Researcher: The target is the addiction module antidote protein: MTNVKTSRFDVAEYLTDETLINAYLNEALSDGSPSDFIQALNDVARAKGMNELAEKTGIRRESLYKTLQSEKPRFDTMLKIIDGMGLQVTLTPKASHEPLAEA

The starting binder is a nanobody: EVQLVESGGGLVQPGRSLTLSCAASGFTFSIRESGWYRQAPGKQRELVAAILGVVTKYIDSVRGRFTISRDNAKNSIYLQMNSLRPEDTALYYCAREKDDPSSPTVEEYWGQGTQVTVSS

Folding the sequences together gives this model.
Amino acid sequence: MTNVKTSRFDVAEYLTDETLINAYLNEALSDGSPSDFIQALNDVARAKGMNELAEKTGIRRESLYKTLQSEKPRFDTMLKIIDGMGLQVTLTPKASHEPLAEA
Amino acid sequence: EVQLVESGGGLVQPGRSLTLSCAASGFTFSIRESGWYRQAPGKQRELVAAILGVVTKYIDSVRGRFTISRDNAKNSIYLQMNSLRPEDTALYYCAREKDDPSSPTVEEYWGQGTQVTVSS
Repeated sequence: MTNVKTSRFDVAEYLTDETLINAYLNEALSDGSPSDFIQALNDVARAKGMNELAEKTGIRRESLYKTLQSEKPRFDTMLKIIDGMGLQVTLTPKASHEPLAEA
Repeated sequence: EVQLVESGGGLVQPGRSLTLSCAASGFTFSIRESGWYRQAPGKQRELVAAILGVVTKYIDSVRGRFTISRDNAKNSIYLQMNSLRPEDTALYYCAREKDDPSSPTVEEYWGQGTQVTVSS
């Protein structure tokens, strides 16, 4: 261990458990910006393996890297990536609207 | 404005425990890399522990003795330091990576540090 990177650590090395991965992604989704969630997906993709994800999704490795580093990735591509990770997206109804508290 | 304020340092005997606290304002810890660094006299600053979301990391010399945690309600991170040794003596800093994509710089926010001295 000769170098602690300028960025503090590569979280992908620690995302080895599906429960931890799910918690990591959901926290980024609930507490973060869209770009935070995209970064969290990138971390999980690297932890699971880009080659394996490319095979499961049918998306070339280069396109996966580009998508997960993009500011505005295509939503259909993001859904394919999530599916390839063995996850699914579900939507839960919110309470009645709060027009001044949050969108 | 982002501010980080460390507290909890002090003089303790070897084998004892201390808890460091870092309170933040102007951001949340929960979604960005945060951590504790230390700098002993004559040495380079080194990472001690980091937390990103629910994931934690430690350097080898503190693994099993130190625990980093986060309390989102208090917007704070903590470092529980057990079984303290003289070589843990250092100025301990709380740090947080800047998270704003509109910022052109890759910088960290830092506190002023809290001194931990482990001596008989």

Where is the site?

Modeller: It spans a target loop from V4 to F9 and helices bearing V11, Y14, L20, Y24 and the acidic E27, D31 and D36. Numbering is sequential along each chain, not by an antibody scheme. Every structure, gain, loss and tie here is computed rather than measured.

Researcher: In the first round, does R32Y disrupt association with the target?

Modeller: Yes, predicted association is weaker. This CDR1 swap trades a positive charge for an aromatic ring. Neither version can be placed reliably on the target, so contacts offer no explanation.

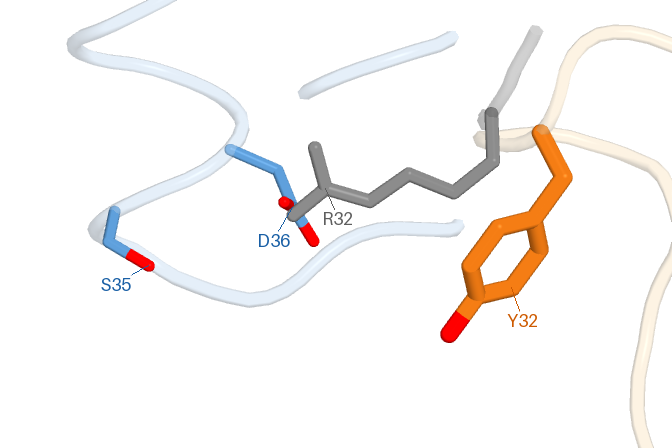
R32Y with target S35 and D36, showing the old side chain in gray, the new in orange and target residues in blue. The close-ups each come from a single predicted structure, whose polar contacts are dashed; only those that persist from model to model count as bonds in the text.

Researcher: Is R32P/E33N/G53A a stronger or weaker binder than the start?

Modeller: Weaker, by prediction. CDR1 gains a rigid proline and loses two charges, while CDR2 gains a methyl group. The binding geometry stays uncertain, and no single swap can be blamed.

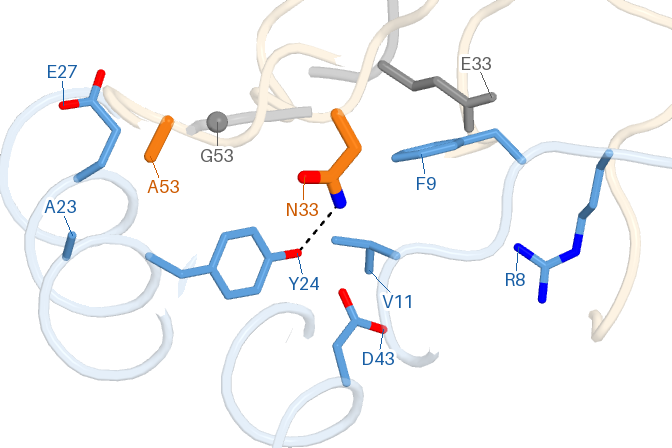
E33N and G53A with target residues including R8, F9, Y24 and E27.

Researcher: Tell me whether E33Q gains or loses affinity.

Modeller: Neither; predicted affinity is about unchanged. The neutral amide replacing this CDR1 acid now has a defined place against target F9, but the start remains the baseline.

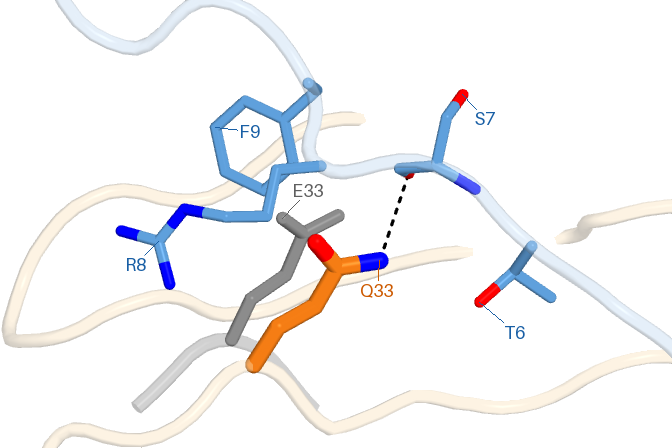
E33Q with target T6, S7, R8 and F9.

Researcher: Say whether L52I raises binding.

Modeller: It doesn't; modelled binding is flat. Isoleucine, branched nearer the backbone than leucine, rests on target F9 and Y24, but this CDR2 swap is not kept.

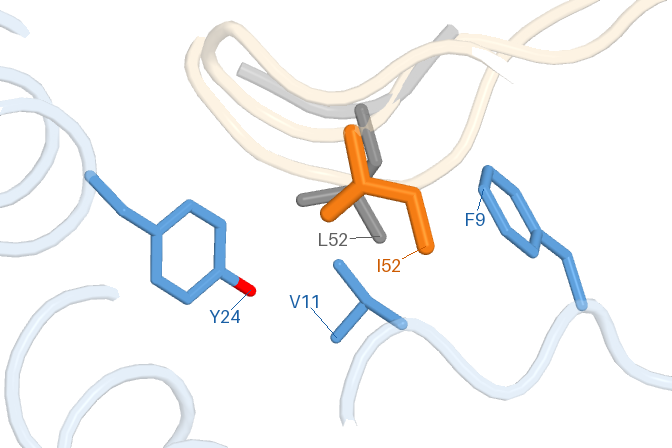
L52I with target F9, V11 and Y24.

Researcher: After E97M, how well does the nanobody bind?

Modeller: About as well as before, the prediction says. A CDR3 acid becomes hydrophobic, with no dependable picture of either residue's contacts.

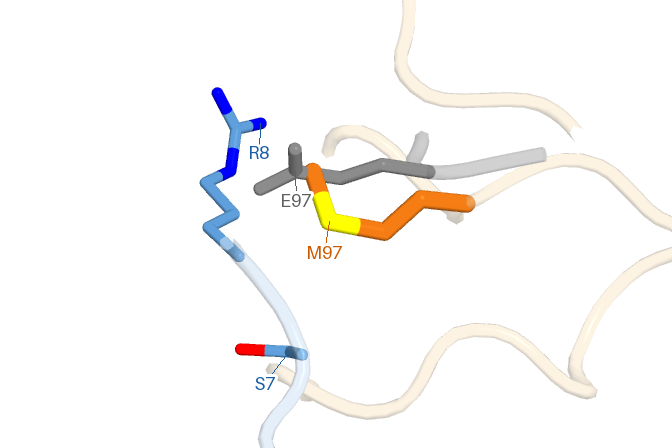
E97M with target S7 and R8.

Researcher: Does S30D disrupt association?

Modeller: Yes, computed binding falls. An extra negative charge in CDR1 might be repelled by the target's acidic patch, though without a reliable pose that is conjecture.

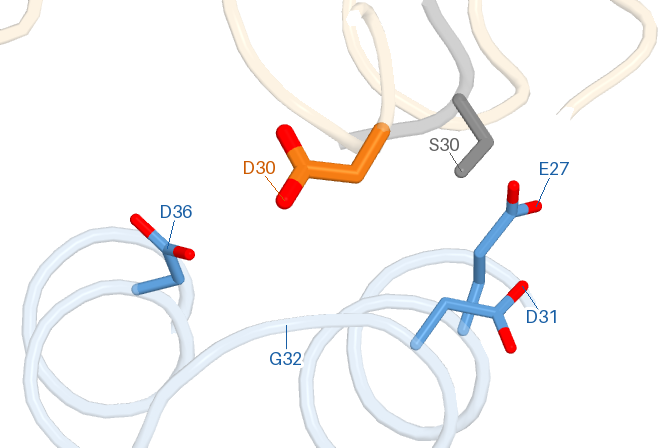
S30D with target E27, D31, G32 and D36.

Researcher: Is L52K stronger or weaker than the baseline?

Modeller: Far stronger in the prediction, and it becomes the baseline. Where leucine had no settled placement, lysine lies against target F9 and V11 and forms a salt bridge with target D43. Its hydrocarbon stem and charged tip plausibly suit a greasy patch bordered by an acid.

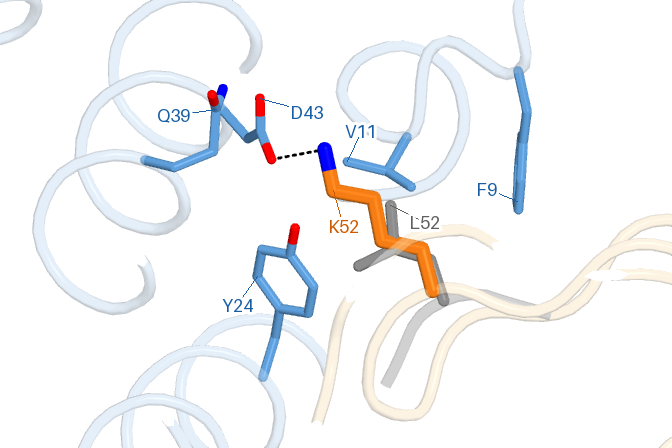
L52K with target F9, V11, Y24, Q39 and D43.

Researcher: Tell me whether K52F/V54F/S103E gains or loses affinity.

Modeller: It loses a great deal of predicted affinity, and its placement becomes uncertain. In the baseline, binder K52 has its salt bridge, V54 in CDR2 nestles against target L20, A23, Y24 and E27, and the backbone of S103 in CDR3 hydrogen-bonds to target R8. Lost charge pairing or crowding by the rings could be responsible, but this round cannot separate the swaps.

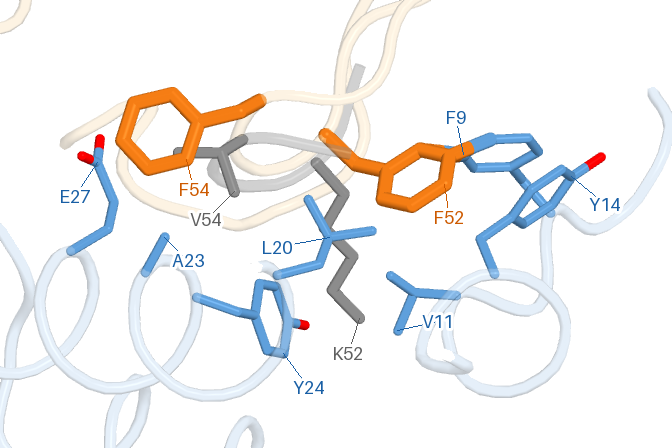
K52F and V54F with target residues including F9, V11, L20 and Y24.

Researcher: Say whether E33Q/K52I/P101S raises binding.

Modeller: It does in the model, and all three swaps carry forward. Binder E33 only leaned on target F9, whereas Q33 hydrogen-bonds to the backbone of target S7 and F9 and contacts R8. Binder I52 gives up the salt bridge but covers target R8, F9 and V11. In CDR3, P101 only grazed the target and S101 makes no lasting contact. Binder V106 gains contact with target S7, while binder D100 and S103 lose their backbone bonds to target R8. Glutamine and isoleucine were each neutral alone, so they may depend on each other, or on S101.

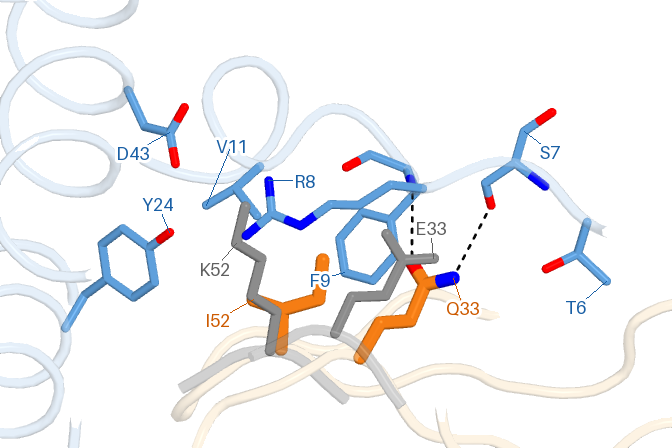
K52I and E33Q with target residues including S7, R8, F9 and V11.

Researcher: After Q33E alone, how well does it bind?

Modeller: Far less well, by prediction. Glutamate only brushes target S7, R8 and F9, and binder I52, V106 and E108 each lose a contact with that loop. The likely reason is that glutamine's amide can donate hydrogen bonds to backbone carbonyls, which a carboxylate cannot.

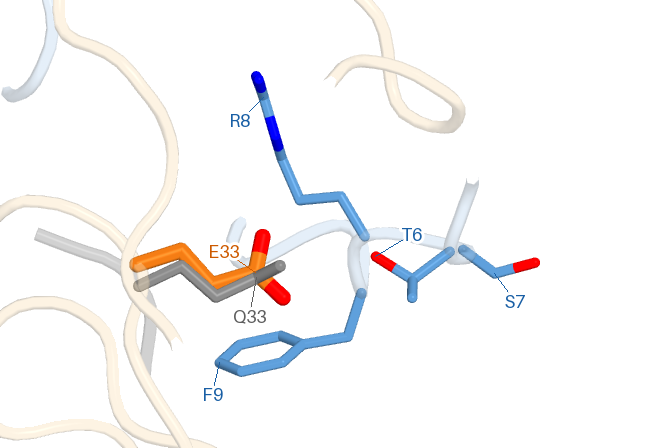
Q33E with target T6, S7, R8 and F9.

Researcher: Does V106Y disrupt association?

Modeller: No, modelled association is essentially unaffected. Tyrosine in CDR3 lies along target T6, S7 and R8, but valine's backbone-to-backbone bond with T6 goes, as does the salt bridge from binder E97 to target R8. Broader packing may offset those losses. Valine stays.

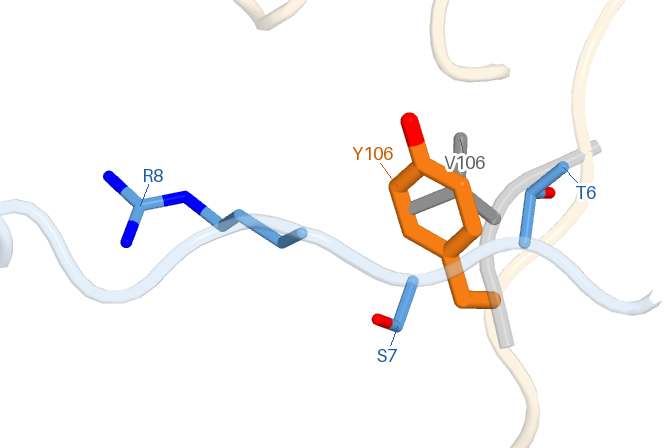
V106Y with target T6, S7 and R8.

Researcher: Is Q33E/K98P/D100R stronger or weaker than the baseline?

Modeller: Far weaker as computed, with no trustworthy pose. Binder K98 and D100 in CDR3 had no stable target contacts. Losing Q33 could suffice to explain the drop, though proline may also distort CDR3.

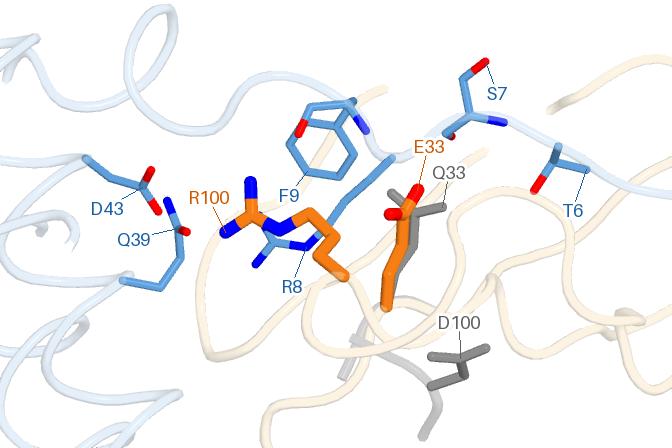
D100R and Q33E, laid onto the earlier design's pose, with target residues including R8, F9, Q39 and D43.

Researcher: Tell me whether E108Y gains or loses affinity.

Modeller: It loses predicted affinity heavily. This CDR3 position still hydrogen-bonds to target T6, but neither it nor binder W110 packs there any longer, and binder Q33 loses its bond to target S7. Farther off, binder I31 shifts from target E27 to Y24, and binder N72 gains a bond to target E27. The bulky ring may nudge the whole interface out of its fit with the loop.

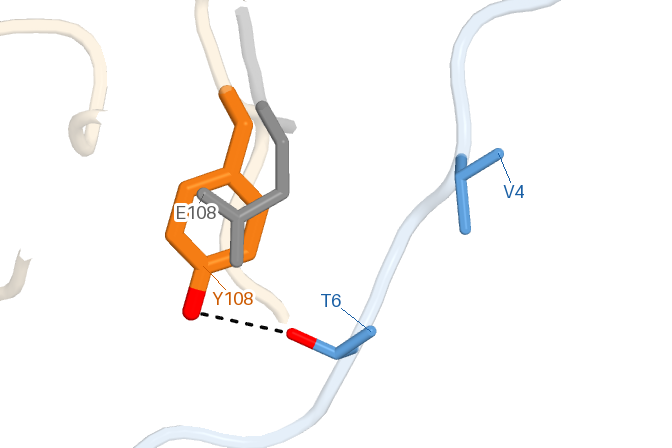
E108Y with target V4 and T6.

Researcher: Say whether Q33R raises binding.

Modeller: It doesn't; it sharply lowers computed binding, and no clear pose remains. Arginine can donate hydrogen bonds too, so glutamine's size and neutrality probably matter, particularly beside the positive target R8.

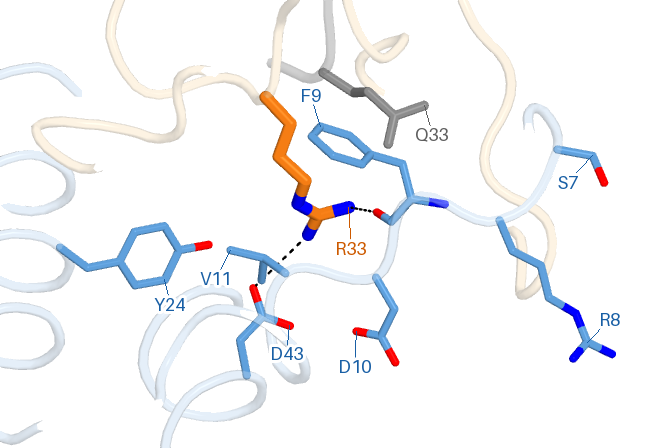
Q33R with target residues including S7, R8, F9 and D10.

Researcher: After I31M, how well does it bind?

Modeller: Better than before in the prediction, making this the new baseline. Isoleucine in CDR1 touched target E27, A28, G32 and D36; methionine exchanges G32 for Y24. Its longer, flexible chain may reach that ring more easily. In the binder's framework, R70 gains a salt bridge with target D31 and N72 a hydrogen bond to target E27, although binder V54 loses its backbone bond to that glutamate.

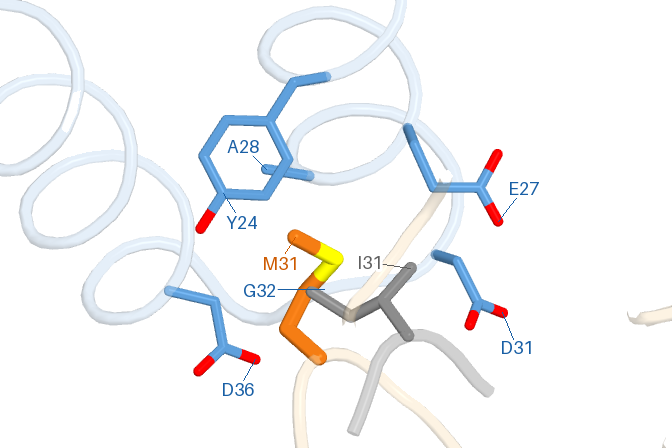
I31M with target Y24, E27, A28, D31, G32 and D36.

Researcher: Does Q33E/E107D/E108L disrupt association?

Modeller: Yes, it is predicted to weaken. Binder D107 in CDR3 finds a new salt bridge with target K5. However, binder E33 keeps only the backbone bond to target F9, L108 merely skims target V4 and T6, and binder I52 and W110 each lose a contact. The added charge pair apparently cannot make up for a looser hold on the loop.

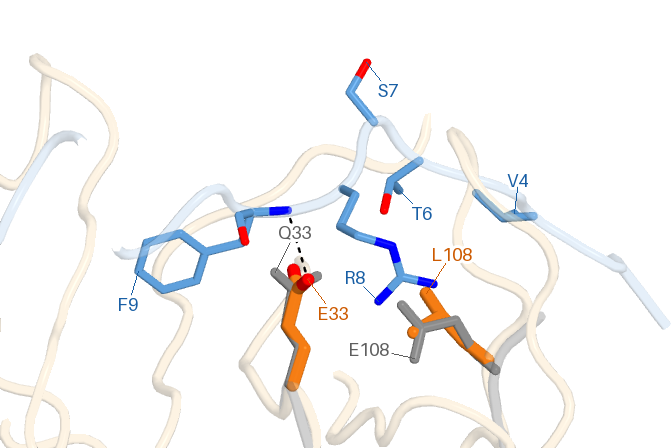
Q33E and E108L with target V4, T6, S7, R8 and F9.

Researcher: Is V106I stronger or weaker than the baseline?

Modeller: Neither; it is modelled about on par and is not kept. Both residues bond backbone to backbone with target T6 and lie against T6, S7 and R8, so the extra carbon seems to add little.

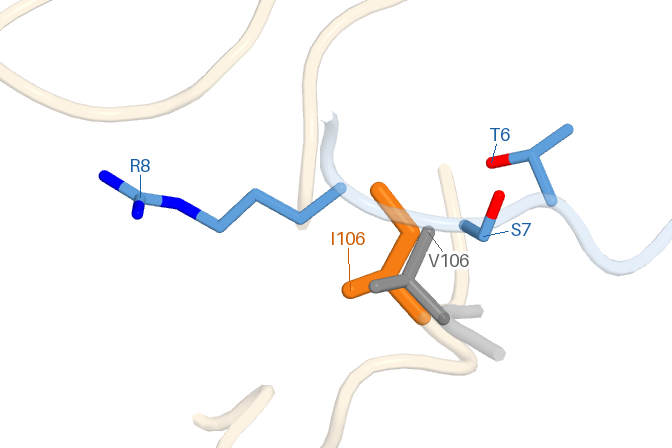
V106I with target T6, S7 and R8.

Researcher: Tell me whether G53N gains or loses affinity.

Modeller: Neither; expected affinity holds about level. Glycine in CDR2 scarcely reached target E27, while asparagine contacts it and Y24, hydrogen-bonding to the latter's backbone. Binder M31, N72 and E97 gain packing, but M31 leaves target E27 and A28, and binder R70 loses its bridge to target D31. The changes appear to cancel, and glycine stays.

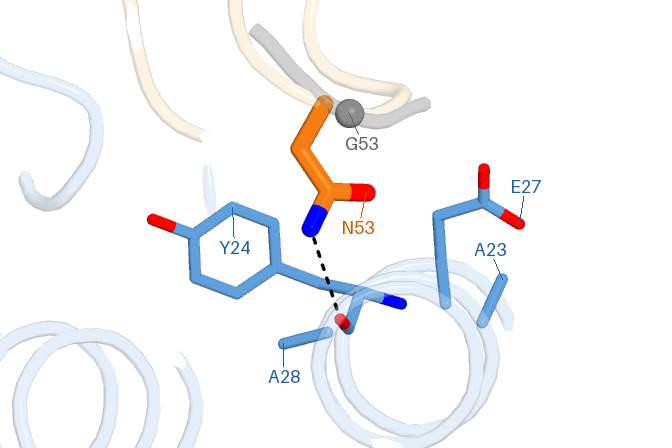
G53N with target A23, Y24, E27 and A28.

Researcher: Which design ranks best overall?

Modeller: The one carrying I31M/E33Q/L52I/P101S relative to the start. It has a confidently modelled interface and far stronger predicted binding: EVQLVESGGGLVQPGRSLTLSCAASGFTFSMRQSGWYRQAPGKQRELVAAIIGVVTKYIDSVRGRFTISRDNAKNSIYLQMNSLRPEDTALYYCAREKDDSSSPTVEEYWGQGTQVTVSS

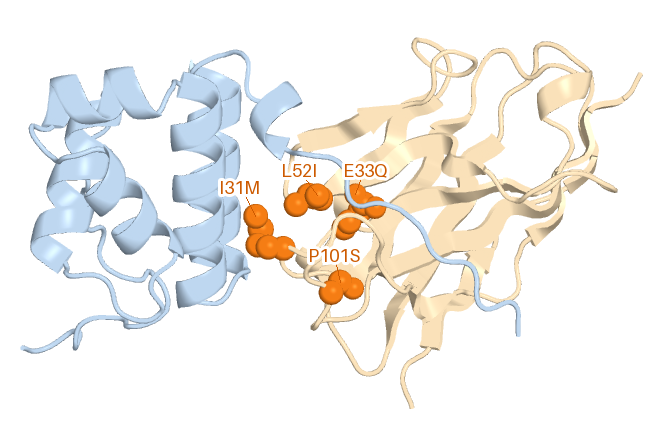
The whole final complex, with the target pale blue, the binder pale orange and side chains that differ from the start as orange spheres.

Researcher: What does this target want from a binder?

Modeller: The predictions favor a close hold on the target's V4 to F9 loop. On the binder, that means glutamine at 33 for backbone hydrogen bonds, paired with isoleucine at 52 against target F9 and V11. With glutamate at 33, lysine is the preferred residue at 52. Binder E108 and W110 hold target T6, and binder E97 pairs with target R8, though methionine there was neutral in the start. Binder position 106 accepts valine, isoleucine or tyrosine.

On the helical side, they favor a flexible methionine at binder 31 and retain valines at 54 and 55 around target Y24, with binder S30, R70 and N72 as polar partners for the target's acids. They argue against glutamate or arginine in place of Q33, tyrosine at 108 and, in the starting design, aspartate at 30 or tyrosine at 32. Phenylalanines at 52 and 54 and leucine at 108 are suspect too, but appear only alongside other swaps.